Client: The site I want covered is a long helical surface, rich in leucine, isoleucine and methionine, with polar residues scattered among them. How does a binder bury that much oily surface without stranding polar groups? The target is the signal transduction histidine kinase dimerisation/phosphoacceptor domain-containing protein from Luteolibacter yonseiensis.

Target sequence: MSTLENTDGEPLPWKEIIGKAAHDMRTPLSCMRTTVEVLRMLASSEQDTRMIEILEKQIDSLAAQVNDLVNDPRAYLPGGSRSRH

Starting minibinder, 64 residues: MEEEEEGETEEEILYHFLRKLKPQMRKIYRALISFIKPRAESSPSAGEAVKEILEALEEKLREL

Co-folded model of the target and the binder:
């Protein structure tokens, strides 16, 4: 029985696959950042401002994780994680 | 000659990455929605633009 794998005989280059995934995640991150700017205009208290700062840090952390995938994809493998950093 | 496991490694990397990343994104989107919703209700003059933002957030959450 044949596998449903392919027609080209070659898989897509893994760097292209990783890069596409990273690009697709950056779109929703941009939406989050735009929304944060709107929340700043709506903020009416110190509590609002603190919540916005927390959200910004979480968004920045996600963006850093996307960059880490591009720069060091093997860190996401169970057997290869922690080899560096 | 025996390097065929590399293709499965790529799929494994993306699987672990997305499993970790998408729940974090969903959590942030839900927090943004919870923040903006009450403010849309308390400001009638700005409510239409904020409703459009809220709808966009909900659509992005569904896509994740």
């Amino acid at each position: 029985m044949s596998t449903l794998e392919n027609t080209d005989g070659e898989p897509l280059p893994w760097k292209e696959i990783i890069g596409k995934a990273a690009h697709d995640m950056r779109t929703p991150l941009s939406c989050m950042r735009t929304t944060v700017e709107v929340l700043r205009m709506l903020a009416s208290s110190e509590q609002d401002t603190r919540m916005i700062e927390i959200l910004e840090k979480q968004i920045d952390s996600l963006a850093a994780q996307v960059n880490d995938l591009v720069n060091d994809p093997r860190a996401y493998l169970p057997g290869g994680s922690r080899s560096r950093h | 000659m025996e390097e065929e496991e590399e293709g499965e490694t790529e799929e494994e990397i993306l699987y672990h990455f997305l499993r970790k990343l998408k729940p974090q994104m969903r959590k942030i989107y839900r927090a943004l929605i919870s923040f903006i919703k009450p403010r849309a209700e308390s400001s009638p003059s700005a409510g239409e633009a904020v409703k459009e933002i809220l709808e966009a957030l909900e659509e992005k959450l569904r896509e994740l």

Consultant: The starting model lays its first helix along the site, with some support from the second. All structures and changes in binding here are computed, and none is measured. Each variant is built on the running best, initially the starting design, and compared with it. Substitutions are always in the binder, and I identify target residues as such.

Client: Can you tell me whether Leu14Ile/Gln24Met damages the interface?

Consultant: Yes, predicted binding suffers badly. Ile14 keeps target Ile17 and Ile18 but loses Ala21, while Met24 stays on target Leu62 but cannot make glutamine's hydrogen bond to Gln65. Packing by binder Leu21 and Met25 also thins. Either substitution could be responsible.

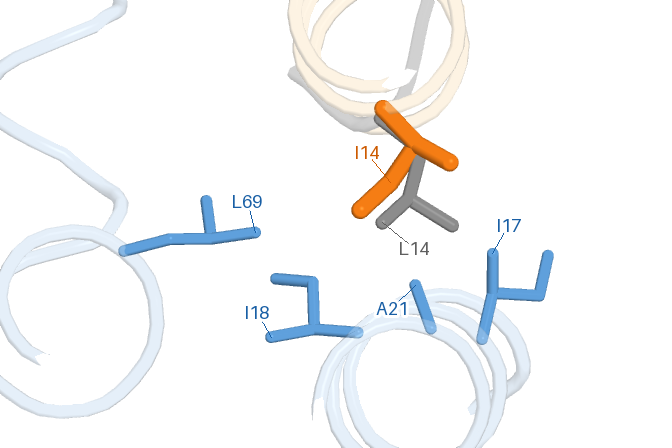
Leu14Ile beside target Ile17, Ile18 and Ala21, with the old side chain gray, the new one orange and target residues blue. Throughout, dashed lines are the polar contacts of just the one model drawn; the discussion ignores those that don't recur across predictions.

Client: Consider His16Asp/Lys60Arg. Does it raise, lower or preserve binding?

Consultant: It lowers predicted binding. His16 rests on target Pro78, whereas Asp16 finds no steady partner. Arg60, like the lysine, only grazes target Thr27 and Cys31. Losing the contact between rings is a plausible cause.

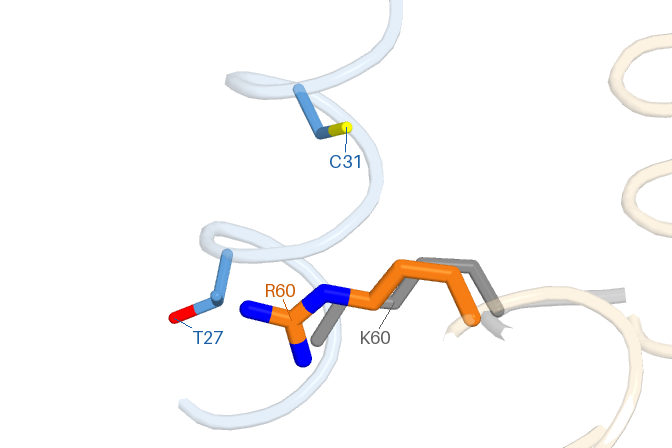
Lys60Arg with target Thr27 and Cys31.

Client: Where does Glu12Trp/Met25Thr stand relative to the running best?

Consultant: Far behind in the predictions, with no reliable bound arrangement to inspect. Beforehand, Glu12 touches target Leu77, and binder Met25 nestles among target Met25, Pro28, Leu29, Met32 and Leu62. I suspect short, polar threonine cannot fill that hollow, though the tryptophan may contribute.

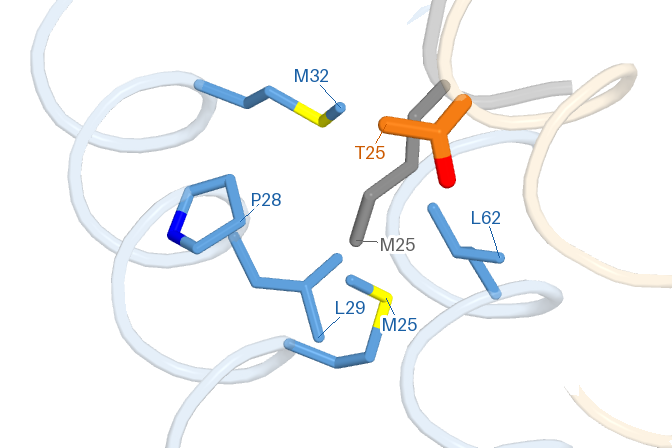
Met25Thr with target Met25, Pro28, Leu29, Met32 and Leu62.

Client: What does Leu14Phe/Phe17Met do to affinity?

Consultant: It lowers the expected affinity. Phe14 holds target Ile18 and Ala21 but drops Ile17. The original Phe17 spans target Gln65, Val66, Leu69 and Tyr76, and methionine retains only Leu69. A flexible chain probably covers this patch less well than a broad ring.

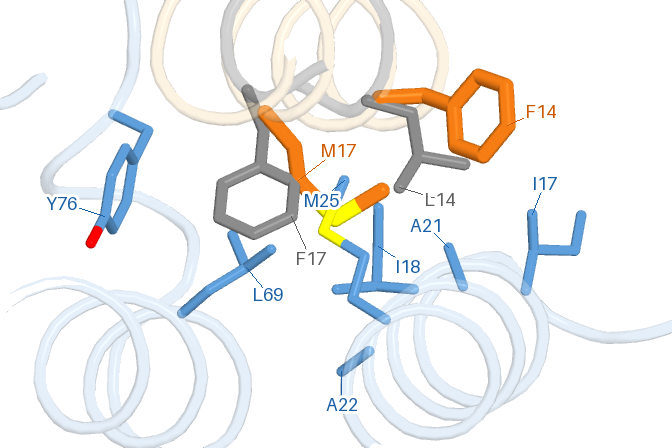
Leu14Phe/Phe17Met with target Ile17, Ile18, Ala21, Leu69 and Tyr76.

Client: True or false: Glu12Lys/Leu32Lys is predicted to bind less tightly than the running best.

Consultant: True, and by a wide margin. Lys12 still touches target Leu77. Leu32 sits against target Met32 and Thr35; lysine adds a hydrogen bond to that methionine's backbone but loses Thr35, and binder Tyr29 lets go of target Pro28. The new bond probably cannot repay placing a charge in oily surroundings.

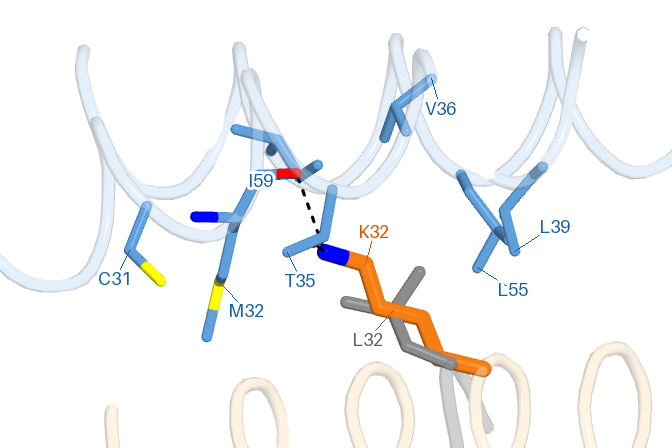
Leu32Lys with target Met32, Thr35 and Leu39.

Client: Gain, loss or no change from Glu10Pro/Ile36Met?

Consultant: A predicted gain, making this the running best. Pro10 keeps glutamate's contact with target Trp14 and adds Ile17, and binder Ile13 now meets that tryptophan too. Met36 extends from target Leu39 to Thr35. Proline suits the start of a helix and methionine has longer reach, so either could help.

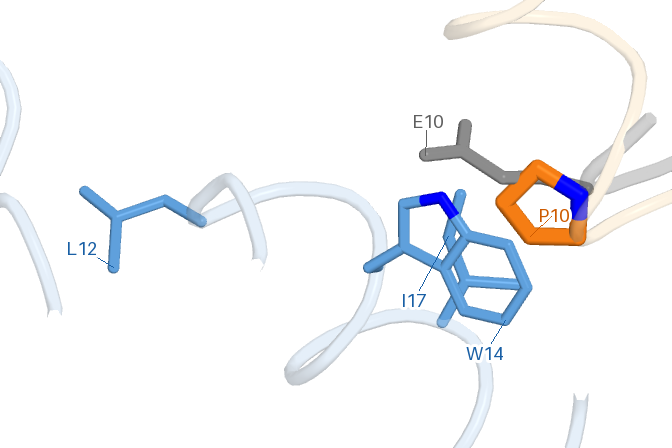
Glu10Pro with target Leu12, Trp14 and Ile17.

Client: Does His16Arg/Phe35Leu harm the interface?

Consultant: No, binding likely holds, and the running best stays. Arg16 reaches target Pro78, which His16 does not steadily touch in this background. Leu35 keeps target Leu39 and Met51 but gives up Asp48 and Ile52. New contacts, from binder Ala31 to target Leu55 and binder Glu8 to target Trp14, may compensate.

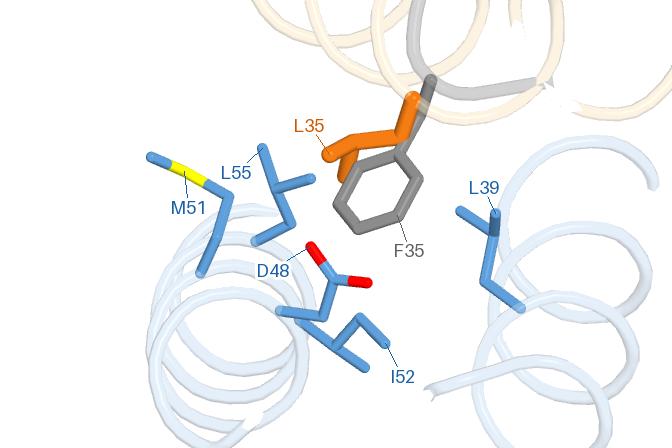
Phe35Leu with target Leu39, Asp48, Met51, Ile52 and Leu55.

Client: Take Met25Gln/Leu32Tyr. Is binding raised, lowered or preserved?

Consultant: Sharply lowered in the predictions, and no trustworthy placement emerges. Both original side chains press on target Met32. Glutamine brings a polar amide to methionine's nonpolar hollow, and tyrosine is much bulkier than leucine. Either might disrupt the middle of the interface.

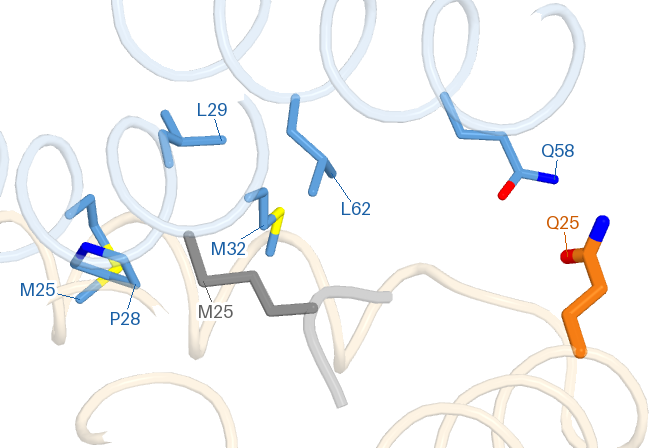
Met25Gln, laid onto the earlier design's pose, with target Met25, Pro28, Leu29, Met32 and Leu62.

Client: How does Phe17Leu/Leu18Val compare with the running best?

Consultant: It is predicted to fall behind. Leu17 retains target Tyr76 but loses Gln65, Val66 and Leu69. Val18 still meets target Met25, while binder Leu14 slips off target Ala21. As with methionine at 17, the shrinking footprint suggests that the ring matters.

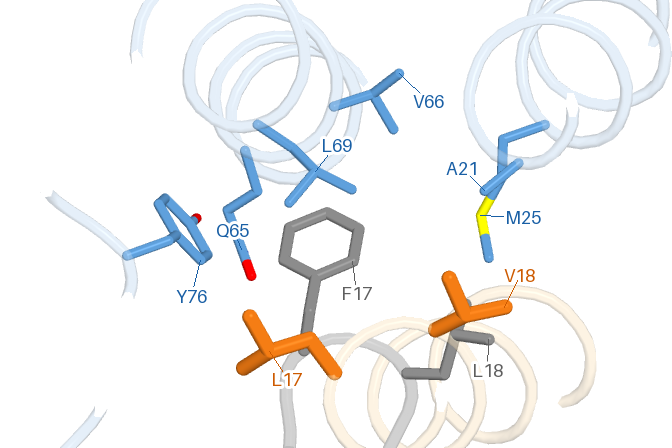
Phe17Leu/Leu18Val with target Met25, Gln65, Val66, Leu69 and Tyr76.

Client: What happens to affinity with Thr9Trp/Leu32Val?

Consultant: Predicted affinity drops. Thr9 only brushes target Trp14, whereas Trp9 lies against target Arg74. Val32 keeps target Thr35 and trades Met32 for Leu55, while binder Met25, Ile28 and Arg39 each shed some packing. Valine is nonpolar, but its shorter shape may fit the centre poorly.

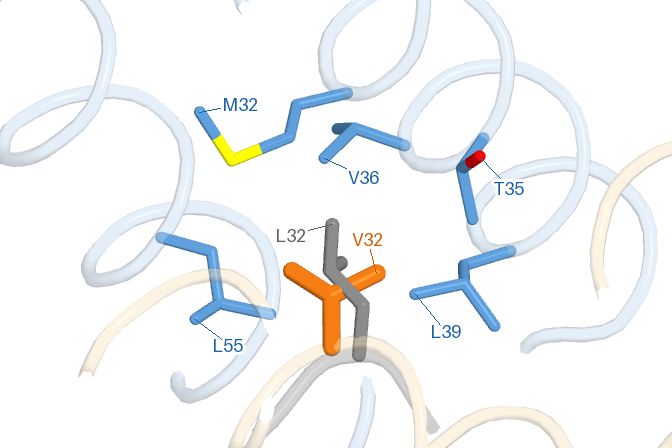
Leu32Val with target Met32, Thr35 and Leu55.

Client: True or false: Ile13Arg/Phe35Leu has weaker predicted binding than the running best.

Consultant: False; they come out roughly equal, so neither substitution is kept. Arg13 exchanges packing on target Trp14, Tyr76 and Leu77 for a hydrogen bond to the Ala75 backbone. Leu35 again holds only target Leu39 and Met51. Binder Gln24 loses its hydrogen bond, but binder Leu14 gains target Trp14 and Ala31 gains target Leu55, which may balance things.

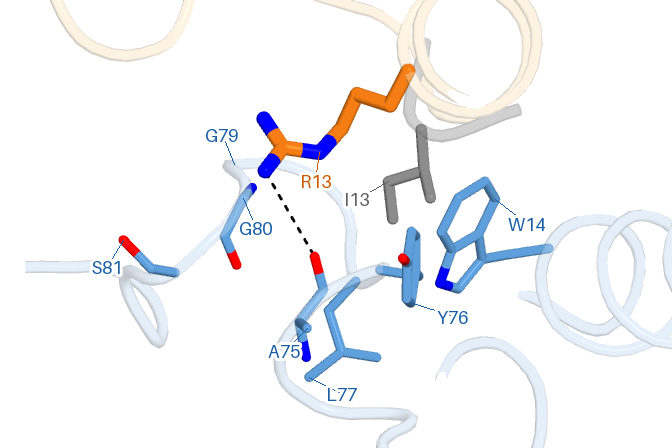
Ile13Arg with target Trp14, Ala75, Tyr76 and Leu77.

Client: Is Ile13Met/Leu14Phe a gain, a loss or no change?

Consultant: A predicted loss. Phe14 adds target Trp14, Ile17 and Leu69 to Ile18 and Ala21. But Met13 scarcely reaches target Tyr76, abandoning isoleucine's other partners, and binder Ile28 loses target Leu62. A wider footprint at one position need not improve the whole fit.

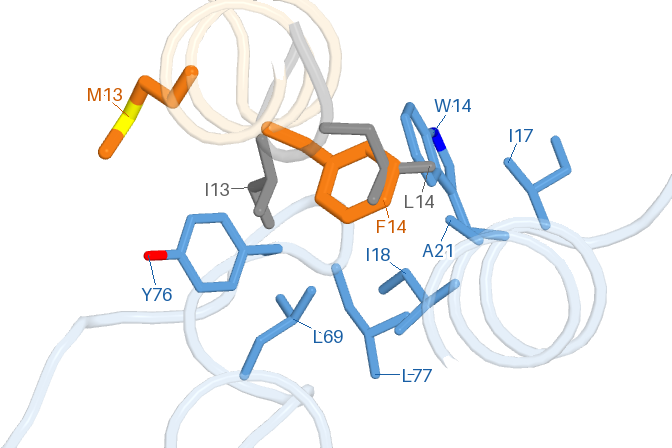
Ile13Met/Leu14Phe with target Trp14, Ile17, Ile18, Ala21, Leu69 and Tyr76.

Client: Would Leu32Arg/Phe35Tyr damage the interface?

Consultant: Yes, severely by prediction, leaving no dependable model of the complex. Arginine puts a charge where leucine meets target Met32 and Thr35, and tyrosine adds a hydroxyl near target Leu39 and Met51. Given the lysine variant, I suspect position 32, though neither substitution is isolated.

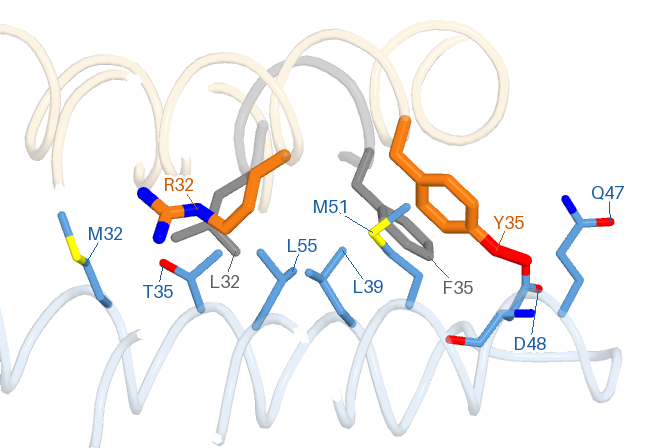
Leu32Arg/Phe35Tyr with target Met32, Thr35, Leu39, Asp48 and Met51.

Client: Consider Phe35Glu/Ile53Arg. Does binding rise, fall or hold?

Consultant: It is expected to hold, leaving the running best in place. Glu35 keeps target Leu39 and Met51 but loses Asp48 and Ile52. Arg53 swaps target Val38 for Thr34 and adds a hydrogen bond to its existing partner, Thr35. These positions may be exposed enough for long side chains to pack while their charges stay in water.

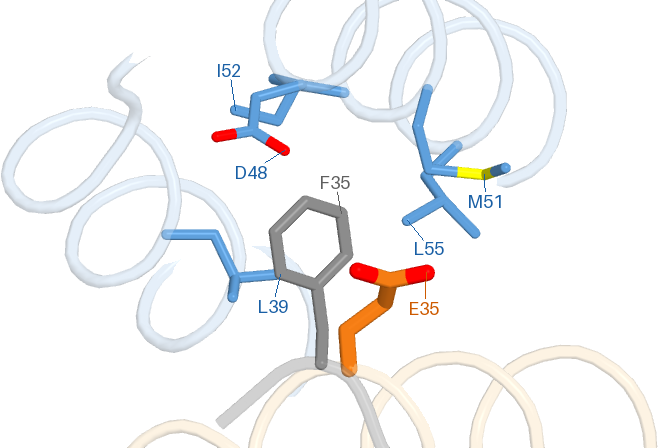
Phe35Glu with target Leu39, Asp48, Met51 and Ile52.

Client: Where does Leu21Ile/Phe35Leu stand against the running best?

Consultant: Level in the predictions, so it is not adopted. Ile21 loses target Met25 but keeps Leu62 and Gln65. Leu35 retains just target Leu39, and binder Ala31 again picks up target Leu55. Phenylalanine at 35 appears replaceable despite its broad contact.

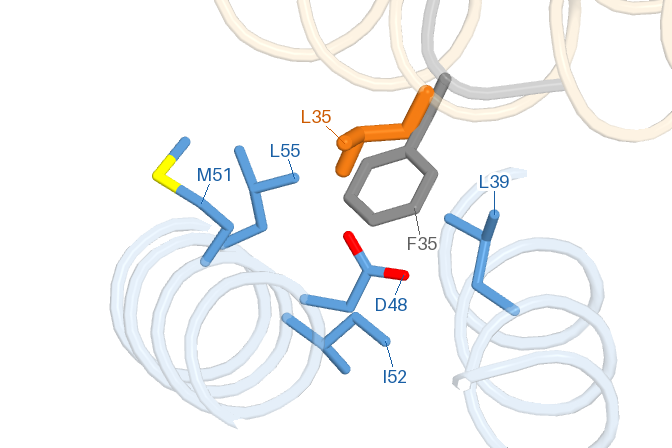
Phe35Leu with target Leu39, Met51 and Leu55.

Client: How does Met36Tyr/Lys60Val affect affinity?

Consultant: It raises predicted affinity and becomes the running best. Tyr36 stays on target Leu39 but releases Thr35. Val60 settles on target Pro28, where lysine only skirts Thr27 and Cys31. Binder Phe17, Leu32 and Phe35 gain packing, while binder Tyr29 leaves target Pro28. An uncharged side chain may suit that proline, but the credit cannot be divided.

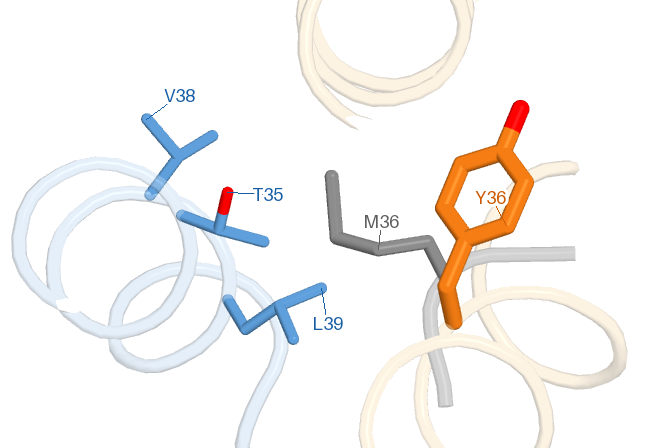
Met36Tyr with target Thr35, Val38 and Leu39.

Client: True or false: Met1Glu/Ala46Asn should bind less tightly than the running best.

Consultant: True, according to the predictions. Position 1 has no steady target contact either way, and Asn46 loses only alanine's faint touch on target Val38. The packing just gained by binder Phe17, Leu32 and Phe35 disappears, though hydrogen bonds form elsewhere. The substituted residues' own contacts do not explain the loss.

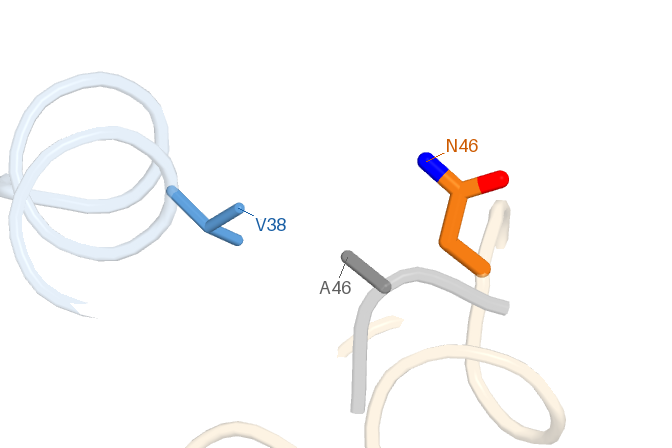
Ala46Asn with target Val38.

Client: Gain, loss or no change with Tyr29Phe/Val60His?

Consultant: A computed gain, and this is now the running best. His60 keeps target Pro28 and adds Thr27, perhaps because its ring offers a broader face than valine. Neither Tyr29 nor Phe29 steadily touches the target here, so any benefit from removing the hydroxyl is not evident in the contacts.

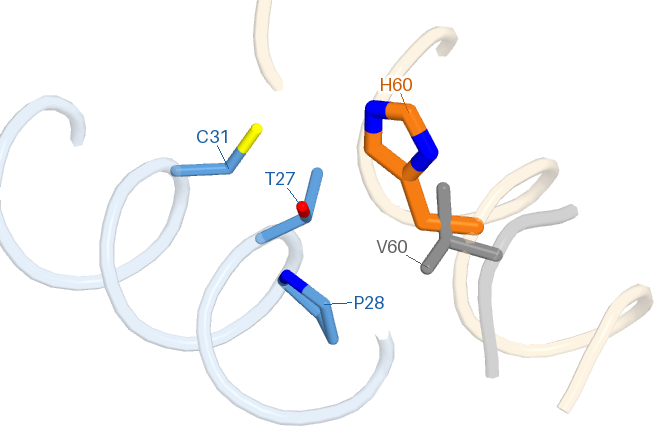
Val60His with target Thr27, Pro28 and Cys31.

Client: Can you tell me whether Ile13Arg/Tyr36Met hurts the interface?

Consultant: Yes, binding likely suffers. Arg13 keeps target Arg74 but loses Trp14, Pro73 and Leu77, while Met36 adds target Thr35 to Leu39. The binder shifts, and its Pro10 leaves target Ile17 and Ile18. Arginine at 13 is tolerated in an earlier variant, so the cost may depend on the background or on losing Tyr36.

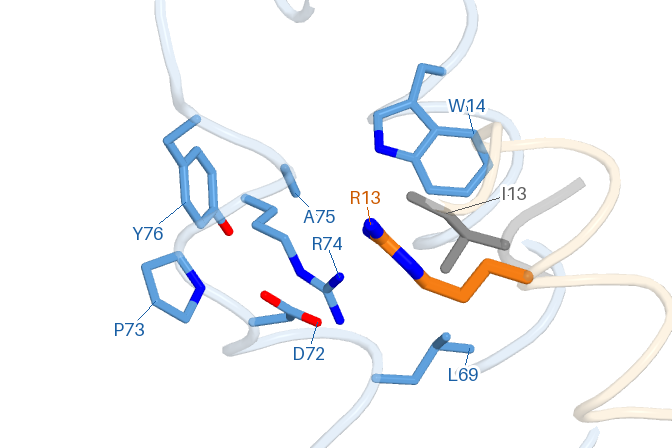
Ile13Arg with target Trp14, Pro73, Arg74 and Tyr76.

Client: Which design is best overall?

Consultant: The one carrying Glu10Pro/Tyr29Phe/Ile36Tyr/Lys60His relative to the start. Its predicted binding is far better, and its interface is modelled with confidence.

Final sequence: MEEEEEGETPEEILYHFLRKLKPQMRKIFRALISFYKPRAESSPSAGEAVKEILEALEEHLREL

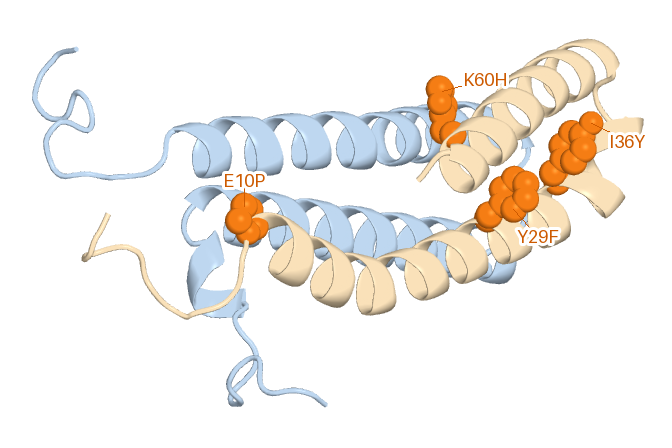
The whole final complex, with the target pale blue, the binder pale orange and side chains that differ from the start as orange spheres.

Client: So what does this target want from a binder?

Consultant: The predictions favor a continuous nonpolar stripe on the first helix. At its centre, binder Met25 fills the hollow around target Pro28, Leu29 and Met32, with Leu21 and Ile28 against target Leu62 and Leu32 against target Met32 and Thr35. Binder Phe17 supplies a broad ring for target Val66, Leu69 and Tyr76, while Pro10, Ile13 and Leu14 cover the patch around target Trp14, Ile17 and Ile18.

Farther along, the favored design places Tyr36 on target Leu39 and keeps a salt bridge from Arg39 to target Asp48. On the second helix, Leu57 and His60 lie against target Pro28, with an uncharged residue apparently preferred at 60. Positions 35 and 53 seem more forgiving, accepting charges when changed together.

The predictions argue against polar replacements at 25, charged, bulkier or shorter ones at 32, removing the ring at 17, and isoleucine or phenylalanine at 14. Since the substitutions come in pairs, each of these preferences is an inference.